# Exploring a minibinder for a Schistosoma fibronectin type-III protein

The binder covers a surface of strands, loops and a short helix, where leucines lie among polar and charged side chains. This surface belongs to the target, a fibronectin type-III domain-containing protein from Schistosoma.

Target sequence: PGTPPQVLQAIVDSPNSVVVTWKPPVESNGRITGYKLYYTTRPEDSLNSWLIARTTQEKYQLTKLLPNATYYIKVNAFNAAGDGPVSEQLPIVVTPGGKFQQQ

Starting binder: GKISLEELRKKIEEFAEELAKKPGVDHRKEIEKFAKKLGLPPPEFDEFEDPYEGYEKNPNNPKVLFNYILAQLAEAYQKLLQQ

Predicted complex (target, then binder):
Amino acid sequence: PGTPPQVLQAIVDSPNSVVVTWKPPVESNGRITGYKLYYTTRPEDSLNSWLIARTTQEKYQLTKLLPNATYYIKVNAFNAAGDGPVSEQLPIVVTPGGKFQQQ
Amino acid sequence: GKISLEELRKKIEEFAEELAKKPGVDHRKEIEKFAKKLGLPPPEFDEFEDPYEGYEKNPNNPKVLFNYILAQLAEAYQKLLQQ
């Protein structure tokens, strides 16, 4: 894919989980096979140390999150040719009623 | 009192750095001992591969270990807060 996923949103749905949604890249450059979600509480660390979840959907529930912590989330799409660029970072504080959206 | 979020994260960071120096040890057993020392209930380890892909590929990288241990102890910490 040629561009990152768009319109990332995150909503806290339990004391230790967050639902993340997004829209596909503007420039998919072929059929999108799926998405990777990267997340951590330490965004200054290299992306290759972050937790990674995979999905074929435009949403994913992150679980096992540390209550009251701030998590930082990035998403990219991938196809048969490889990974596209990652999105801008989305912060979310894991507290009741918490939500965040970009754009 | 109960361990604070800030203290927990600091102790996990320190523990991950030391654990990374000991290749070959049973990480789950060491994490269970660590949790007990902190007064956390026993952690239940997640068998999913997807959120732990970085850990499975680099189990002795301290930054990778930090994220793994944090994820493995998050539910135990939530249970502690609800007591």
């Amino acid at each position: 894919p040629g561009t990152p996923p768009q319109v990332l949103q995150a909503i806290v749905d339990s004391p230790n989980s967050v639902v993340v949604t997004w829209k596909p890249p503007v420039e998919s450059n072929g059929r999108i096979t799926g998405y990777k979600l990267y997340y951590t509480t330490r965004p200054e660390d290299s992306l290759n140390s972050w937790l990674i979840a995979r999905t074929t959907q435009e949403k994913y529930q992150l679980t096992k999150l540390l209550p009251n912590a701030t998590y930082y989330i990035k998403v990219n799409a991938f196809n048969a040719a490889g990974d596209g660029p990652v999105s801008e970072q989305l912060p979310i504080v894991v507290t009741p009623g918490g939500k965040f959206q970009q754009q | 009192g109960k361990i604070s979020l800030e203290e927990l994260r600091k102790k996990i960071e320190e523990f991950a750095e030391e654990l990374a120096k000991k290749p070959g040890v049973d990480h789950r057993k060491e994490i269970e001992k660590f949790a007990k020392k902190l007064g956390l209930p026993p952690p239940e380890f997640d068998e999913f591969e997807d959120p732990y892909e970085g850990y499975e590929k680099n189990p002795n990288n301290p930054k990778v270990l930090f994220n793994y241990i944090l994820a493995q102890l998050a539910e135990a910490y939530q249970k502690l807060l609800q007591q």

Every structure and binding outcome here is computed, not measured. Each design mutates the template, the best binder so far, and is compared with it.

## 1. What does F66W+N67Y do?

Result: Predicted affinity falls sharply, and no reliable binding pose emerges. In the template's helix 4, Phe66 rests on target Arg42, while Asn67 hydrogen-bonds to target Thr40 and the Ser49 backbone. Larger rings may not fit here.

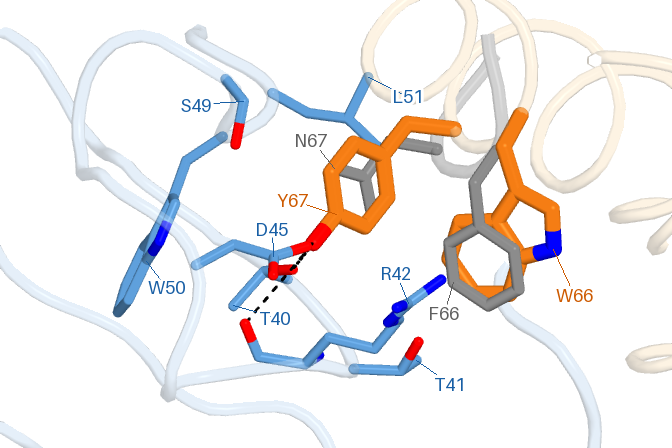
N67Y and F66W (old side chains gray, new orange) near target Thr40, Arg42 and Ser49 (blue). The close-ups each come from a single predicted structure, whose polar contacts are dashed; some don't hold up in repeat predictions, and the text doesn't count them.

## 2. How does F66W+A71R fare?

Result: The modelled interaction gets much weaker. Trp66 still meets target Arg42. Arg71, replacing a marginal contact, hydrogen-bonds to target Tyr39 and the Thr63 backbone, but may be repelled by nearby target Lys64.

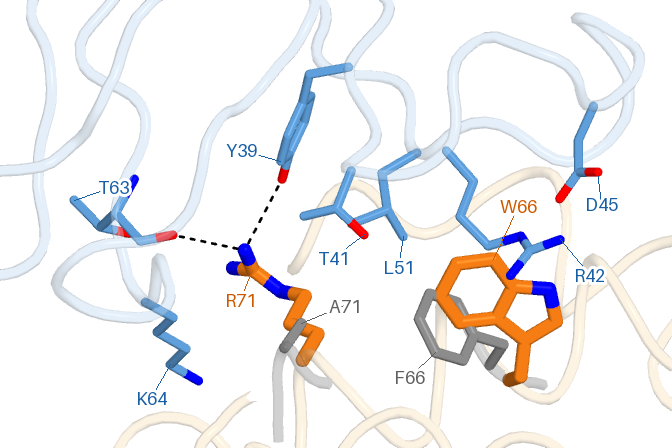
A71R and F66W with target Tyr39, Arg42, Thr63 and Lys64.

## 3. What follows from D50M+N67S?

Result: The predicted effect is strongly negative. Binder loop position 50 only grazes the target either way. The shorter Ser67 keeps the bond to target Ser49 but loses Thr40 and Leu51, a plausible cost.

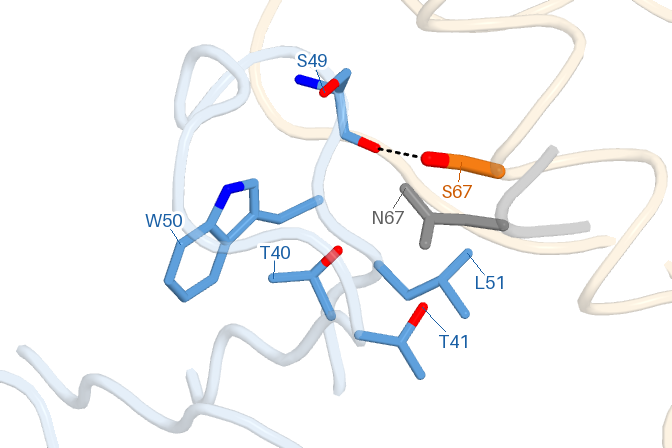
N67S beside target Thr40, Ser49 and Leu51.

## 4. What happens with Y52L+K63L?

Result: Predicted affinity falls steeply, leaving the binder's placement uncertain. The mutations remove a loop aromatic that lies against target Leu51 and a helix 4 salt bridge to target Asp45. Either loss could matter.

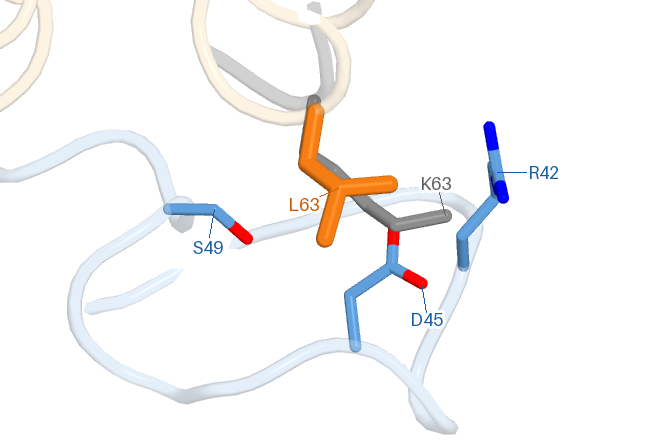
K63L near target Arg42, Asp45 and Ser49.

## 5. Does E13Q+D50L alter binding?

Result: It is predicted to diminish binding greatly. In helix 1, Gln13 reduces a salt bridge with target Arg42 to a hydrogen bond, while Leu50 finds no lasting partner. Lost charge attraction may contribute.

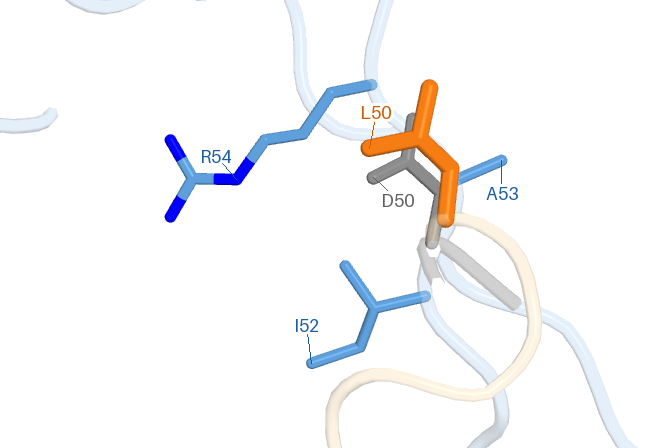
D50L with target Ile52, Ala53 and Arg54.

## 6. What about N67Q+A74Q?

Result: The modelled interaction becomes far weaker, with no dependable pose. Glutamine lengthens both the hydrogen-bonding Asn67 and the small Ala74, which sits against target Lys64 and Leu65, so crowding is possible.

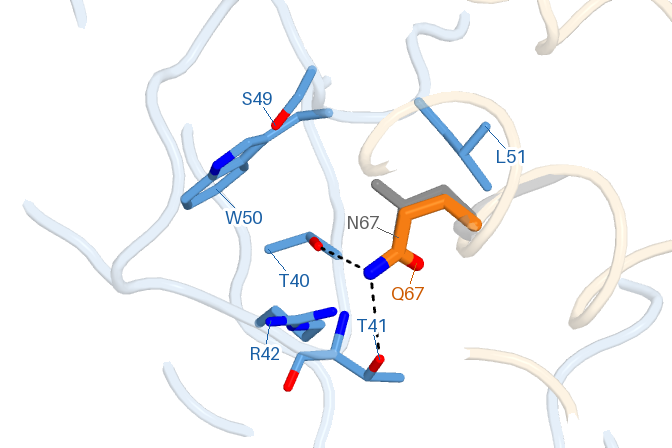
N67Q near target Thr40, Ser49 and Leu51.

## 7. How does L5P+D50E compare?

Result: Predicted affinity rises, and this design becomes the template. Pro5 keeps target Leu66 and Asn68 but loses Ala69, Glu50 has no steady partner, and binder Leu70 gains target Thr41. Proline is often tolerated at the start of a helix, as here, but the contacts do not clearly explain the gain.

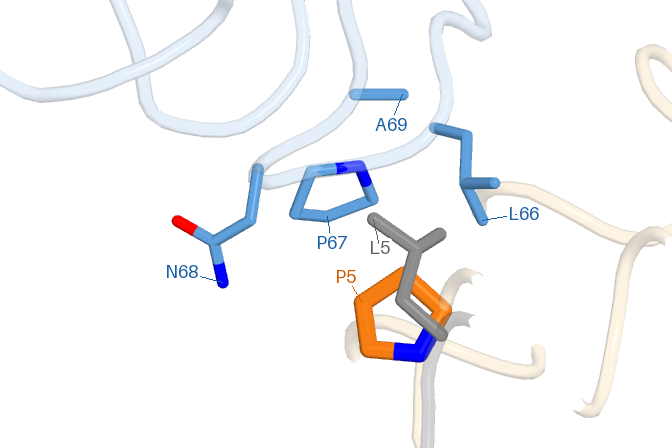
L5P beside target Leu66, Asn68 and Ala69.

## 8. What does P51N+K63E change?

Result: The predicted effect is negative. In the binder loop, Asn51 trades packing against target Tyr39 for a hydrogen bond. Glu63 turns the salt bridge with target Asp45 into a pairing of negative charges, probably an unfavorable exchange.

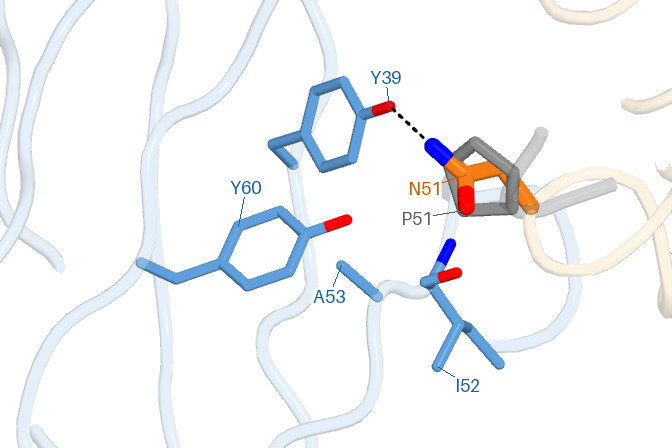
P51N with target Tyr39 and Ile52.

## 9. What comes of A74Y+Q78T?

Result: Predicted affinity falls a long way. Tyr74 adds contact with target Asn16, while Thr78 keeps its hydrogen bond to that residue but leaves target Pro67. The bulky ring may disturb how helix 4 sits.

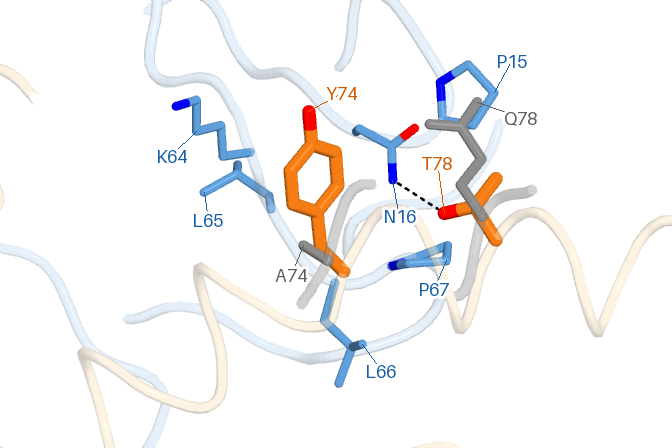
A74Y and Q78T near target Asn16, Lys64, Leu65 and Pro67.

## 10. Does E50Q+P51E matter?

Result: Predicted affinity is essentially unchanged, so the template stays. Both new loop residues touch target Ala53 and hydrogen-bond to target Tyr60, and Gln50 also bonds to the target's Arg54 backbone. These bonds may merely repay the cost of displacing water.

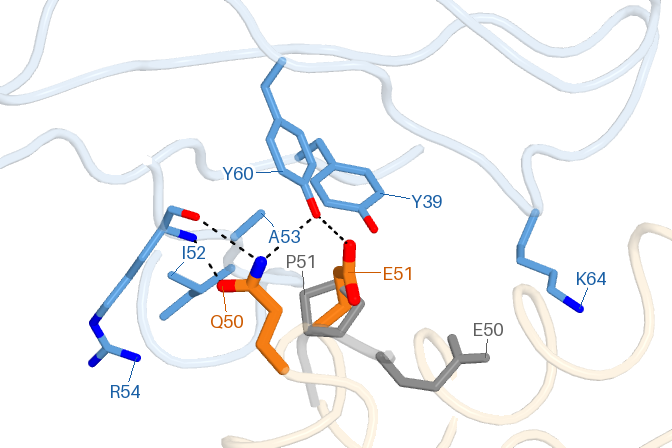
P51E and E50Q with target Tyr39, Ala53, Arg54 and Tyr60.

## 11. How does E53Y+Y77W fare?

Result: The pair is predicted to diminish binding severely. Tyr53, in helix 3, gives up a salt bridge to target Arg54 and leans on target Ile52 instead. Trp77 retains target Leu66 and Pro67, but binder Tyr52, Ala74 and Leu81 lose packing.

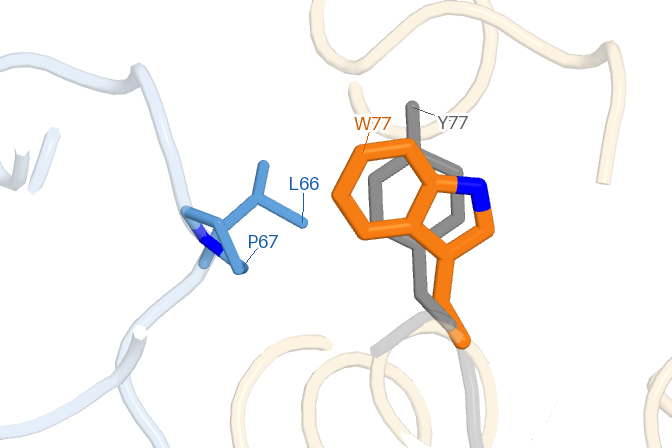
Y77W against target Leu66 and Pro67.

## 12. What does E50A+L81T do?

Result: The modelled interaction gets weaker. Ala50 merely brushes the target. Near the end of helix 4, the smaller, more polar Thr81 loses target Pro67, as does binder Tyr77, suggesting that hydrophobic cover there is useful.

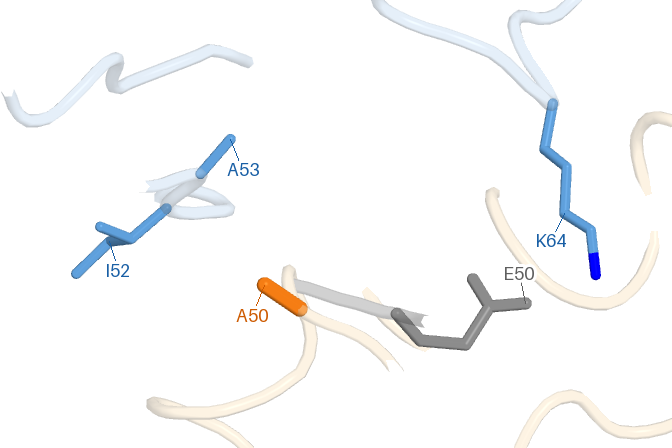
E50A near target Ile52, Ala53 and Lys64.

## 13. What happens with K63L+F66I?

Result: The predicted effect is large and negative. Leu63 still touches target Asp45 but cannot form the salt bridge, and Ile66 stays on target Arg42 without an aromatic face. Binder Arg9 and Leu70 also lose target Leu66, which may add to the cost.

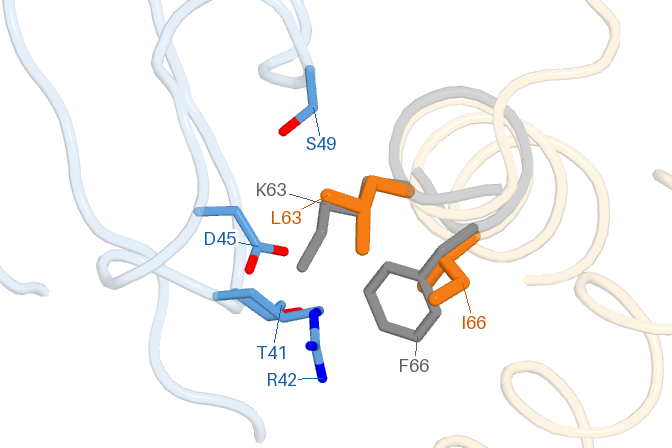
K63L and F66I beside target Arg42 and Asp45.

## 14. What about R9M+E75D?

Result: This design is predicted to boost binding and becomes the template. In helix 1, Met9 drops a hydrogen bond to target Thr41 but still packs against it and Leu66. In helix 4, Asp75 replaces simple packing on target Lys64 with a salt bridge and hydrogen-bonds to target Asn16. Binder Glu50 now reaches target Arg54. Either methionine's nonpolar character or the new polar pairing could be responsible.

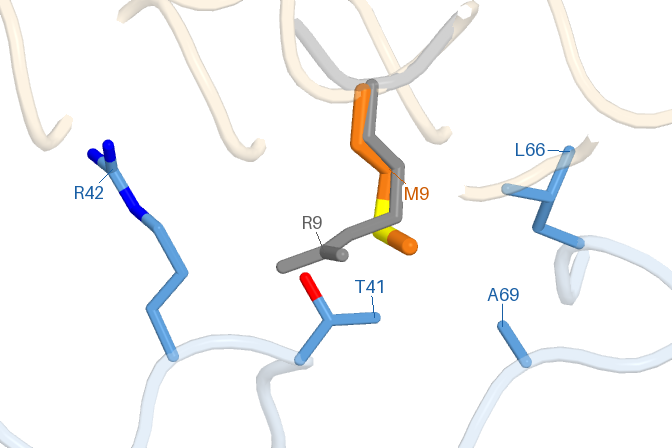
R9M with target Thr41 and Leu66.

## 15. How does F66Q+Y77W compare?

Result: Predicted affinity falls markedly. Gln66 nearly loses target Arg42, and although Trp77 keeps its partners, binder Asp75 loses its bond to target Asn16. Both Trp77 designs fare poorly, but neither isolates that mutation.

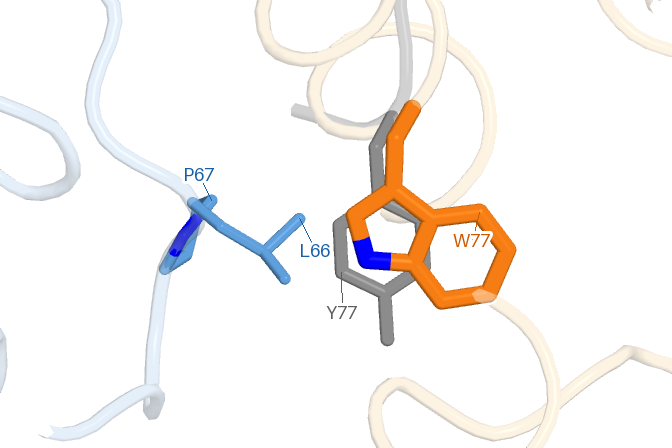
Y77W beside target Leu66 and Pro67.

## 16. What follows from L8I+P62D?

Result: The modelled interaction gets far weaker, and the binder cannot be placed reliably. In the template, Leu8 and Pro62 only skim target Leu66 and Arg42, respectively. Those contacts do not explain the drop; the binder's own fold may be affected.

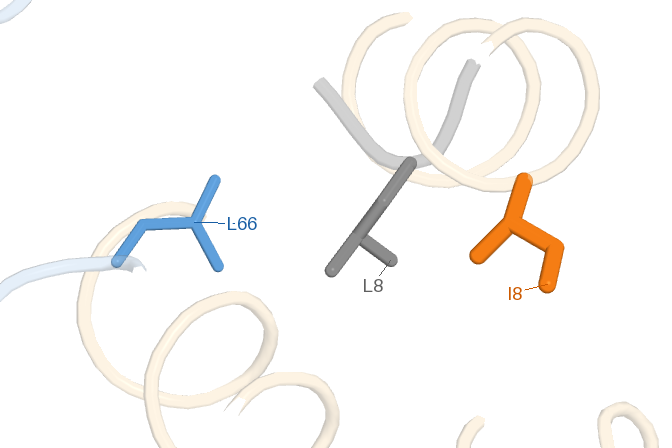
L8I, laid onto the template's pose, near target Leu66.

## 17. Does E13W+F66E alter binding?

Result: The predicted effect is strongly negative. Binder positions 13 and 66 swap roles at target Arg42, with Trp13 packing and Glu66 forming the salt bridge. This puts an acid near target Asp45, where repulsion is plausible.

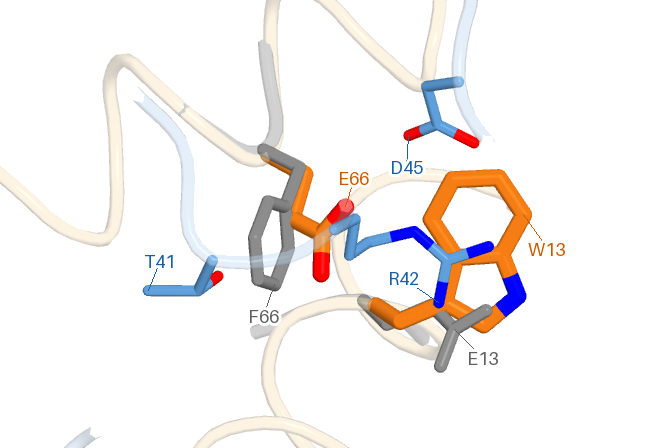
F66E and E13W with target Thr41, Arg42 and Asp45.

## 18. What does P5Y+E13D change?

Result: Predicted affinity holds about level, and the template is kept. Tyr5 adds target Ala69 to proline's contacts, while the shorter Asp13 preserves the salt bridge to target Arg42. Charge may matter more than length there.

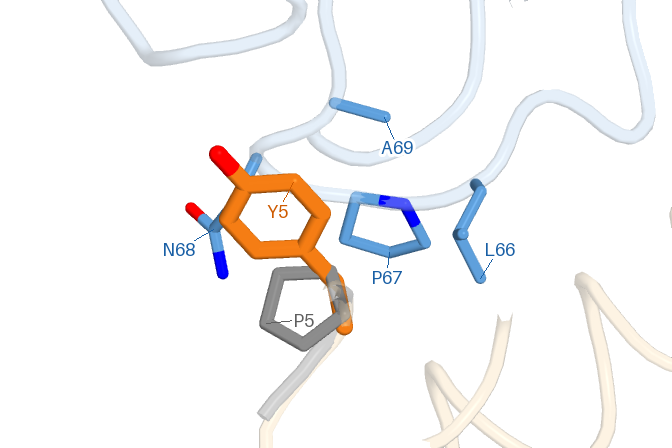
P5Y near target Leu66, Asn68 and Ala69.

## 19. What comes of D46P+Q78T?

Result: The modelled interaction stays much the same, so neither mutation is adopted. Loop residue Pro46 largely withdraws from target Lys64. Thr78 loses the hydrogen bond to target Asn16 but still touches it and Pro67. This tolerance points to A74Y as the likelier problem in design 9.

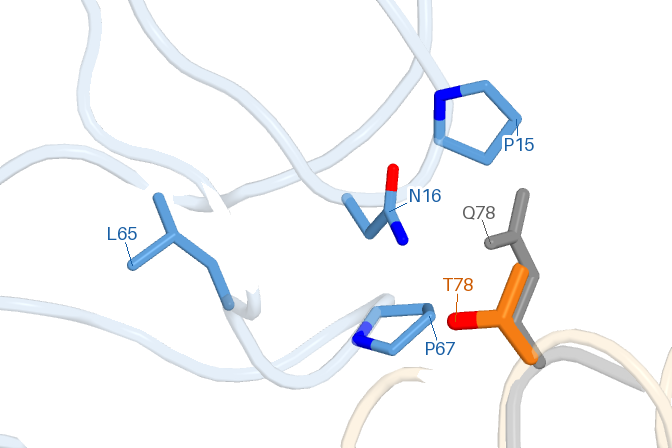
Q78T beside target Asn16 and Pro67.

## Which design is best overall?

Design 14, carrying L5P+R9M+D50E+E75D, has a confidently modelled interface and a predicted affinity far above that of the starting binder.

Final binder: GKISPEELMKKIEEFAEELAKKPGVDHRKEIEKFAKKLGLPPPEFDEFEEPYEGYEKNPNNPKVLFNYILAQLADAYQKLLQQ

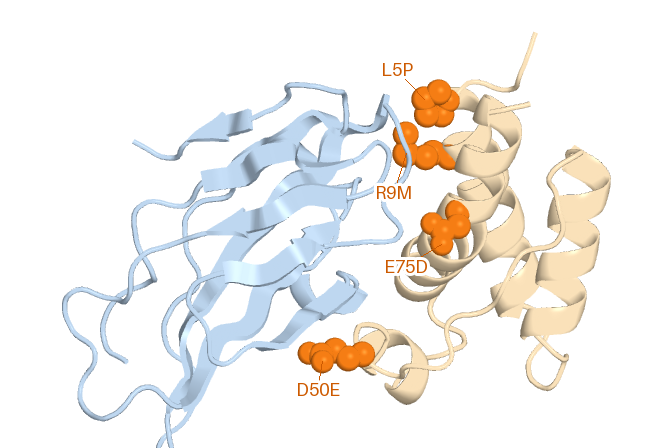
The final complex, with the target pale blue, the binder pale orange and the side chains changed from the start as orange spheres.

## What does this target want from a binder?

The predictions favor an interface carried by helix 4 and supported by helix 1, though paired mutations leave individual roles uncertain. Binder Pro5, Met9, Leu70, Tyr77 and Leu81 give largely nonpolar cover to target Leu66 and Pro67. Binder Asn67 appears to have the length needed to bond with both target Thr40 and Ser49, and position 74 seems best kept small.

Around these, the models prefer matched charges: binder acids at 13, 53 and 75 facing target Arg42, Arg54 and Lys64, and binder Lys63 facing target Asp45. Every design replacing binder Phe66, which lies on target Arg42, has much lower predicted affinity.

The predictions argue against extra bulk at binder positions 66, 67, 74 and 77, against removing salt bridges, and against introducing like charges near target Asp45 or Lys64. Added contacts alone do not guarantee a predicted gain.